Scientist: What surface does this minibinder cover on its target, a tetratricopeptide repeat protein from Rhodospirillales?

Colleague: A mostly helical face, where aromatic and aliphatic patches lie among positively charged side chains. All structures and effects here are computed, not measured by experiment.

Scientist: The target sequence is MERTAMLDEVDEGWLNRRYYGGDLPPEAERFLHLAAASHADAETAQRHLARAAELAPGHQLVDLGHYKFHFYKANLDTALHYGERMLGHAMAAIGLNHTDWRMVGNDHADFAGLEPAPRLFLFALTAVGYLHLRLGRLAEGREALNKVRDLDPKDRFGTTRLLAAADRHEAGRHEAGQDEAGPEDDA

The binder starts as MLREELYRLFLKVKSGEISLEEGFGYYYAFGAADFDDEDSDLVKFFGSLSDEEMDEMIDKALAR

If p.Tyr28Pro + p.Gly31Ser + p.Ala61Ser were made, would binding suffer?

Colleague: Yes, predicted binding would suffer. Binder Tyr28, in helix 2, originally rests against target Thr126 and Leu162, Gly31 grazes target Phe123, and Ala61's backbone hydrogen-bonds to target Arg134. The variant cannot be placed reliably. Proline may disrupt the helix, but its effect isn't isolated.

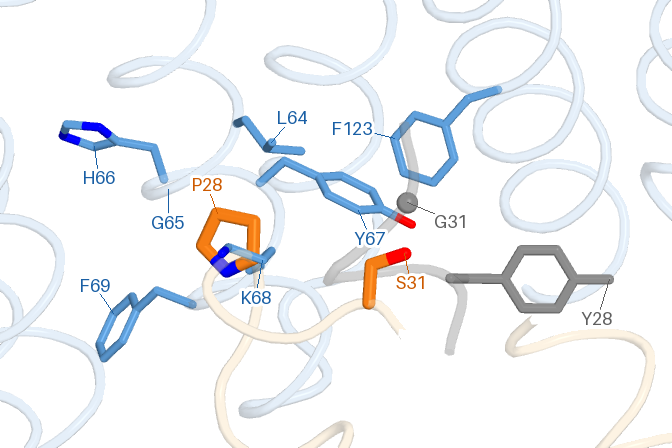
The edits p.Tyr28Pro + p.Gly31Ser, overlaid on the earlier pose near target Tyr67, Lys68 and Phe123, with old side chains gray, new ones orange and target residues blue. Each close-up shows one of several predicted models, with close polar atoms joined by dashes; the text follows the consensus of the predictions, so the two can differ.

Scientist: Is p.Glu5Met + p.Phe30Leu + p.Phe35Tyr enhancing, neutral or detrimental?

Colleague: Neutral for predicted affinity, so we keep the starting design. Leucine preserves binder Phe30's contact with target Lys68, and positions 5 and 35 are marginal before and after. The pose shifts, trading a salt bridge to target Arg17 for contacts with Tyr67 and Arg119.

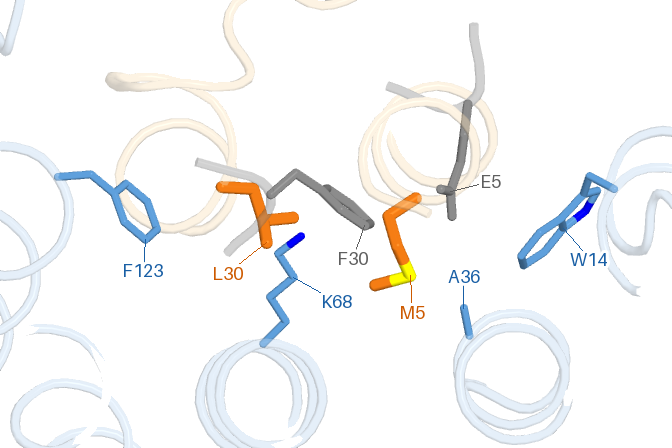
The edits p.Phe30Leu + p.Glu5Met, with target Trp14, Ala36, Lys68 and Phe123.

Scientist: If the design acquires p.Met54Lys + p.Ile58Leu + p.Arg64Lys, which way does binding move?

Colleague: Upward, the predictions say, and this becomes the working design. In binder helix 4, Leu58 retains isoleucine's contacts with target Arg161, Leu162 and Ala165. Lys54 still lies against Arg161, despite their like charges, while position 64 loses a faint contact. The binder resettles, gaining hydrogen bonds to target Tyr67 and Tyr72, which may explain the improvement.

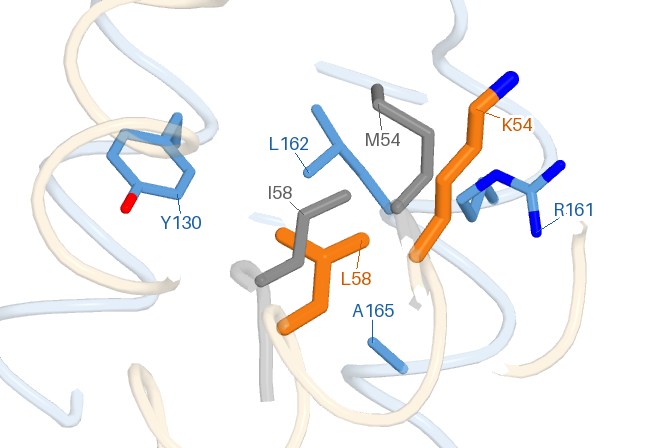
The edits p.Ile58Leu + p.Met54Lys, with target Tyr130, Arg161, Leu162 and Ala165.

Scientist: Would p.Leu62Tyr hurt binding?

Colleague: Yes, severely, by prediction. Binder Leu62 nestles among target Leu133, Arg134, Ala165 and His169. With tyrosine, no dependable pose emerges, suggesting that this niche cannot accommodate the longer, rigid ring.

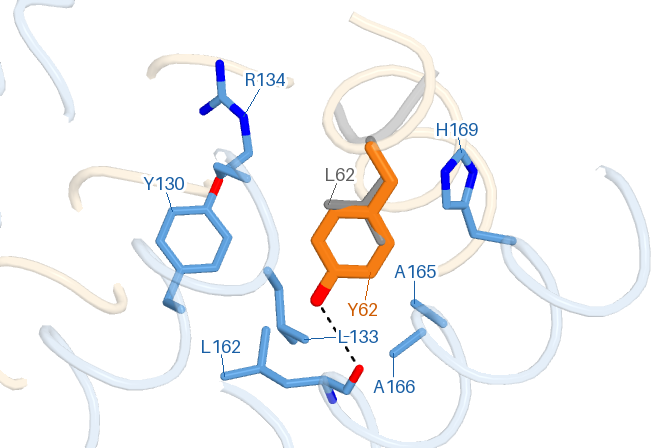
The edit p.Leu62Tyr, with target Leu133, Arg134, Ala165 and His169.

Scientist: How would you classify p.Leu2Asp + p.Lys12Met + p.Tyr26Met?

Colleague: Enhancing, as modelled, and all three are carried forward. Binder Met12 replaces lysine's hydrogen bond to target Tyr72 with packing, while still touching His39. Met26 gives up a hydrogen bond to Tyr72's backbone but stays against target Phe71 and Tyr72. Flexible, nonpolar methionines plausibly suit these rings, though the credit cannot be divided. Binder position 2 remains peripheral.

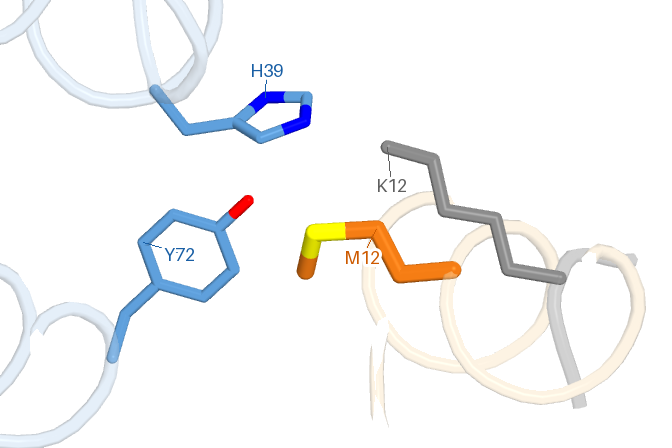
The edit p.Lys12Met, with target His39 and Tyr72.

Scientist: Where would p.Glu4Asp + p.Asp55Glu + p.Ala63His take binding?

Colleague: Sharply downward in the predictions. Binder Asp55 forms salt bridges with target Arg161 and Arg168; glutamate keeps only packing against Arg168, and the pose shifts. Binder Asp4 gains a salt bridge to target Arg17, and position 63 still just brushes His169. Side-chain length may matter at 55, even with the charge preserved.

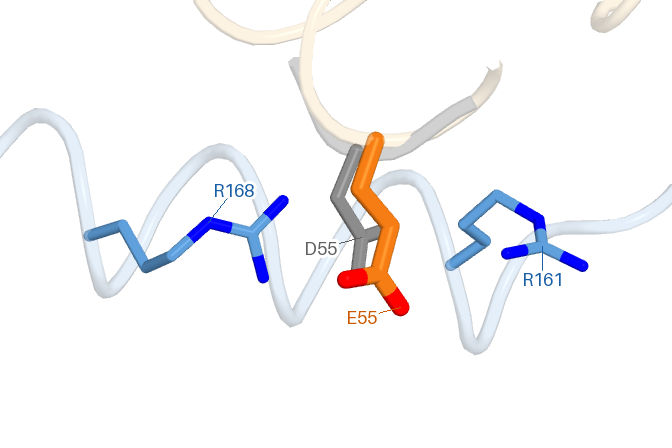
The edit p.Asp55Glu, with target Arg161 and Arg168.

Scientist: Would binding suffer with p.Arg3Lys?

Colleague: Yes, it is predicted to weaken. Neither residue makes lasting target contact from this spot in helix 1. Binder Asp34 loses its salt bridge to target Arg156, but the link to the edit is unclear.

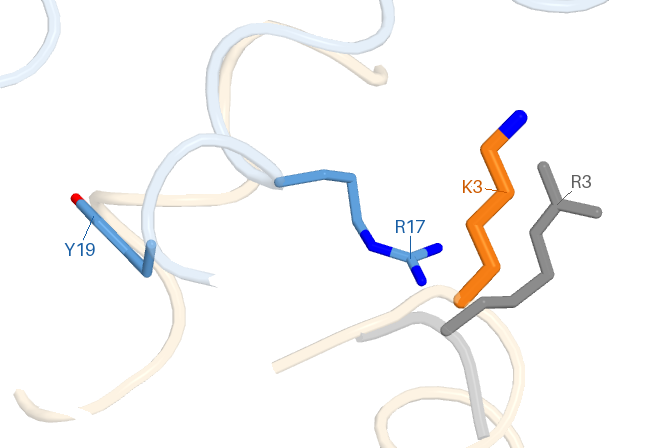
The edit p.Arg3Lys, with target Arg17 and Tyr19.

Scientist: Enhancing, neutral or detrimental for p.Glu21Gln?

Colleague: Strongly detrimental to computed affinity. Binder Glu21, in helix 2, has no stable target partner, and glutamine merely skims target Tyr130. Yet the pose moves, shedding contacts with target Tyr72 and Tyr67. Perhaps the negative charge helps orient the binder on this basic face.

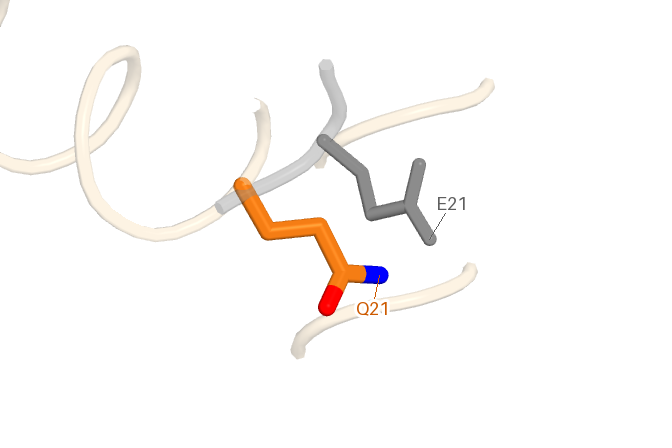
The edit p.Glu21Gln, with no target residue near enough to draw.

Scientist: Suppose the working design acquires p.Leu11Glu + p.Ala32Leu. Which direction then?

Colleague: Predicted binding rises, so both stay. Neither position, in helix 1 and a loop respectively, holds the target before or after. Elsewhere, binder Met1, Glu5 and Leu9 gain contacts with target Lys68, Ala36 and Tyr72, while binder Glu17 and Ile18 release Tyr72. The benefit looks indirect.

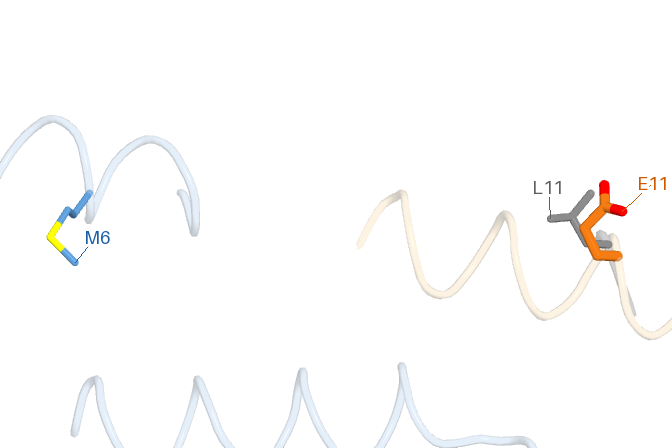
The edit p.Leu11Glu, with target Met6.

Scientist: If p.Lys54Gln + p.Asp55Ile + p.Asp59Glu were made, would binding suffer?

Colleague: Yes, the expected loss is large. Binder Gln54 replaces a like-charge pairing with a hydrogen bond to target Arg161, and Ile55 spreads against target Arg161, Ala164, Ala165 and Arg168. But the salt bridges from 55 vanish, as does binder Asp59's to Arg168. Extra packing apparently cannot replace charge pairing here.

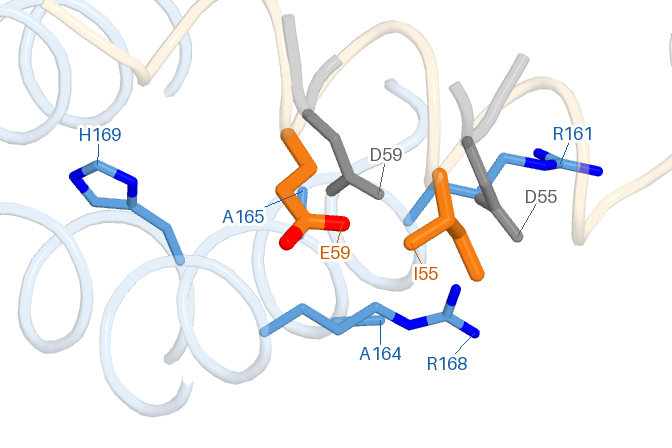
The edits p.Asp55Ile + p.Asp59Glu, with target Arg161, Ala164, Ala165, Arg168 and His169.

Scientist: How do you class p.Met1Gln + p.Glu5His?

Colleague: Heavily detrimental, as predicted. Binder Met1 lies against target Lys68, whereas glutamine disengages. Binder Glu5 touches target Ala36 and forms a salt bridge with Lys68; histidine keeps packing and a hydrogen bond with Lys68 alone. A weaker grip on that lysine is a plausible cause.

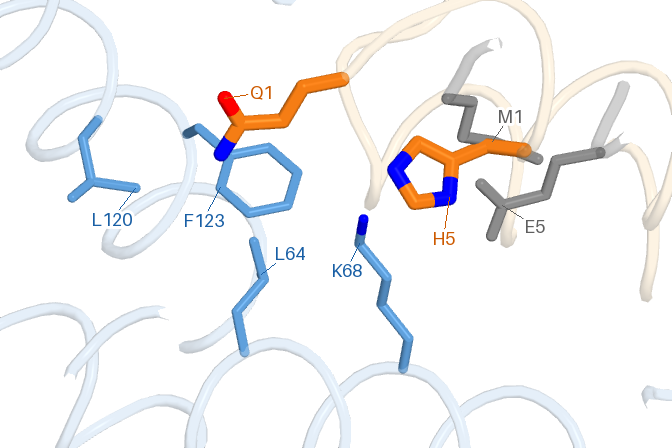
The edits p.Met1Gln + p.Glu5His, with the old binder overlaid on the new pose near target Leu64, Lys68, Leu120 and Phe123.

Scientist: Which way would binding go with p.Lys14Gln?

Colleague: Steeply down, in the model. Neither side chain at this helix 1 position engages the target, yet binder Met1, Glu5 and Arg8 lose their packing with target Lys68, Ala36 and Ala37. The contacts don't reveal why.

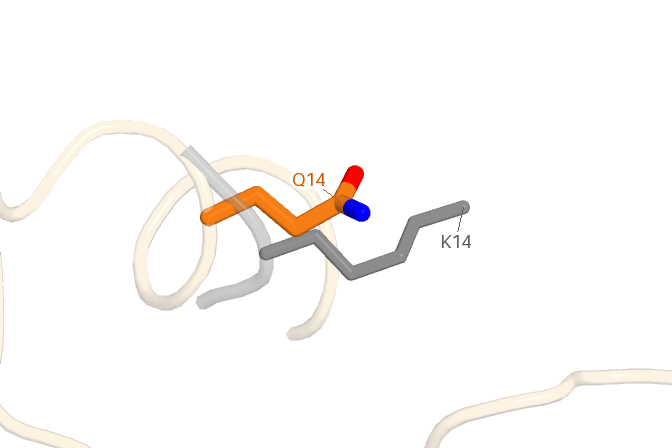
The edit p.Lys14Gln, with no target residue within drawing range.

Scientist: Does p.Arg3Ile + p.Asp55Asn cost any binding?

Colleague: Yes, a great deal of predicted binding. Asparagine resembles binder Asp55 in shape but lacks its charge: it hydrogen-bonds to target Arg161 and touches Arg168, forming neither salt bridge. Ile3 also loses arginine's glancing contact with target Trp14, and helix 1 loosens, so either edit could contribute.

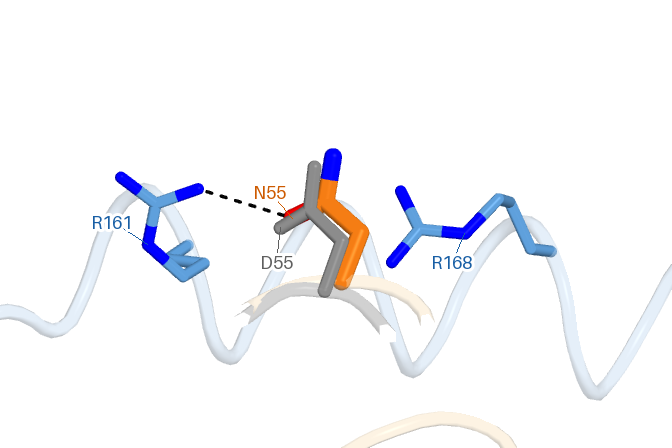
The edit p.Asp55Asn, with target Arg161 and Arg168.

Scientist: What class does p.Met57Leu fall into?

Colleague: Enhancing, by computation, and it joins the working design. Neither residue has a steady target contact, and binder Phe35 even loses touch with target Trp14. Leucine might settle helix 4 within the binder, but that is conjecture.

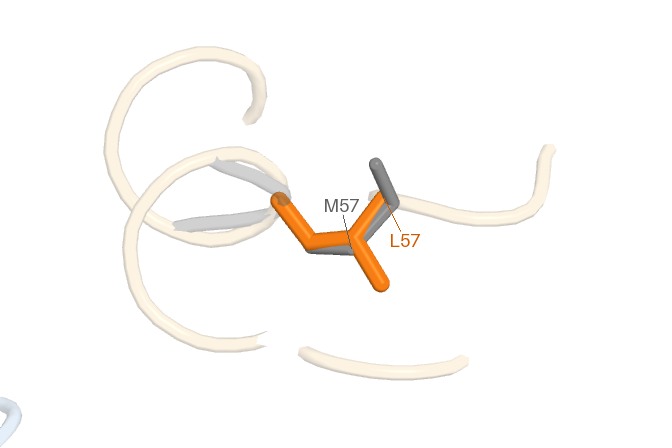
The edit p.Met57Leu, with no target residue close enough to show.

Scientist: And the direction with p.Asp2Trp + p.Ala61Asp?

Colleague: Downward, most likely, according to the predictions. Binder Trp2 touches target Gly13, just as aspartate does. Asp61 keeps the backbone hydrogen bond to target Arg134, adding a salt bridge there and a hydrogen bond to Tyr130. Binder Arg8 loses target Ala37, but the contacts don't really explain the decline.

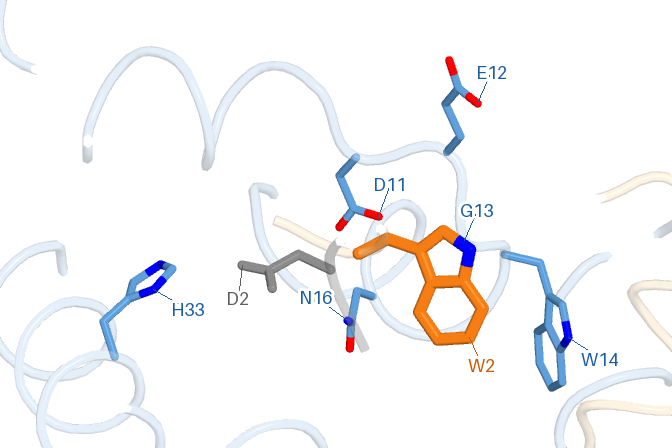
The edit p.Asp2Trp, with target Gly13, Trp14, Asn16 and His33.

Scientist: Would binding suffer from p.Ile18Val + p.Glu22Phe + p.Phe30Ala?

Colleague: Yes, modelled binding falls far. Binder Phe30 sits against target Tyr67, Lys68, Phe71 and Tyr72, while alanine only brushes Phe123. Phe22 exchanges glutamate's salt bridge to target Arg134 for contact with Ala74, and Val18 loses a slight touch on Tyr72. The pose shifts, probably because both packing and charge pairing are removed.

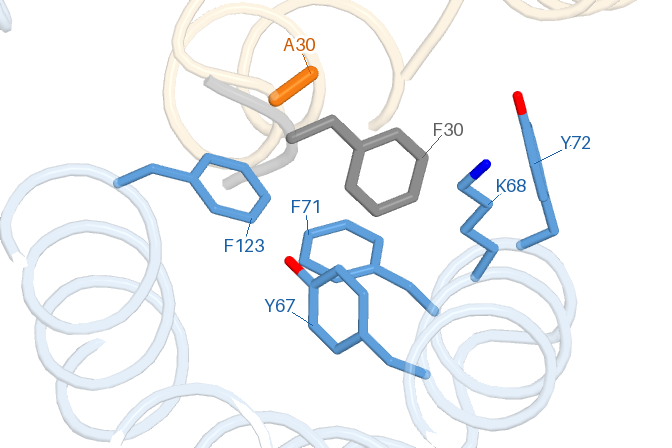
The edit p.Phe30Ala, with target Tyr67, Lys68, Phe71, Tyr72 and Phe123.

Scientist: Is p.Ala29Gly + p.Asp36Ile + p.Asp55Gly enhancing, neutral or detrimental?

Colleague: Detrimental to predicted affinity. Binder Gly29 keeps the backbone hydrogen bond to target Tyr67 but lacks the methyl group that meets Phe71 and Tyr130. Gly55 trades the salt bridges for a backbone hydrogen bond to target Arg168. Loop position 36 stays unengaged. The glycines may also destabilize their helices.

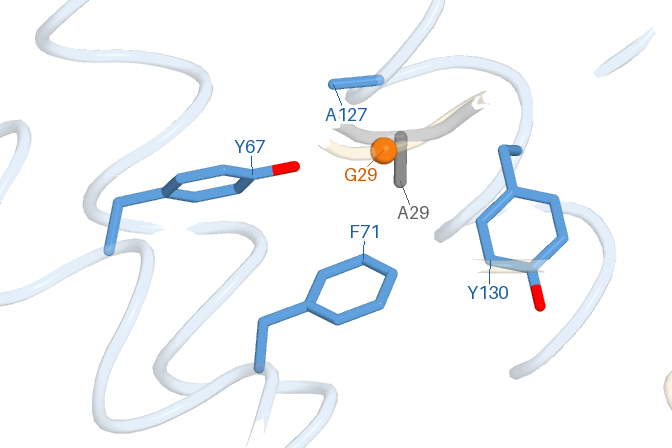
The edit p.Ala29Gly, with target Tyr67, Phe71, Ala127 and Tyr130.

Scientist: Which design comes out best overall?

Colleague: The one carrying p.Leu2Asp + p.Leu11Glu + p.Lys12Met + p.Tyr26Met + p.Ala32Leu + p.Met54Lys + p.Met57Leu + p.Ile58Leu + p.Arg64Lys. It is predicted to bind far better than the start, with a confidently modelled interface.

Its sequence is MDREELYRLFEMVKSGEISLEEGFGMYYAFGLADFDDEDSDLVKFFGSLSDEEKDELLDKALAK

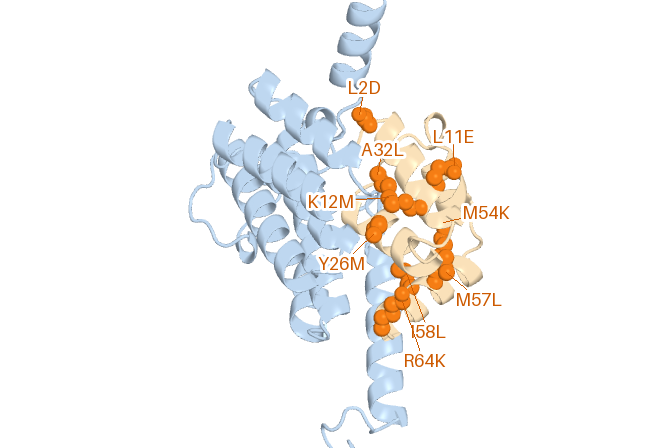
The final complex, with the target pale blue, the binder pale orange and side chains that differ from the start as orange spheres.

Scientist: So what does this target want from a binder?

Colleague: The predictions favor nonpolar contacts bordered by acids. Binder Met26, Ala29 and Phe30 cover the aromatic patch around target Tyr67, Phe71 and Tyr72, with Met12 against His39 and Tyr28 against Leu162. Position 30 seems to need hydrophobic bulk, though leucine is tolerated in an early variant. In helix 4, they favor leucines at 58 and 62, around target Ala165.

Binder Asp51, Asp55 and Asp59 pair with target Arg161 or Arg168. Every replacement of Asp55 loses its salt bridges and lowers predicted binding, though always alongside other edits. Binder Glu5, Glu22 and Asp34 supply acids for target Lys68, Arg134 and the Arg119 and Arg156 pair, respectively.

The predictions argue against tyrosine at 62 and, less directly, against proline or glycine in the contacting helices. They also favor keeping binder Arg3, Lys14 and Glu21, where even mild edits lower computed binding despite little direct contact with the target.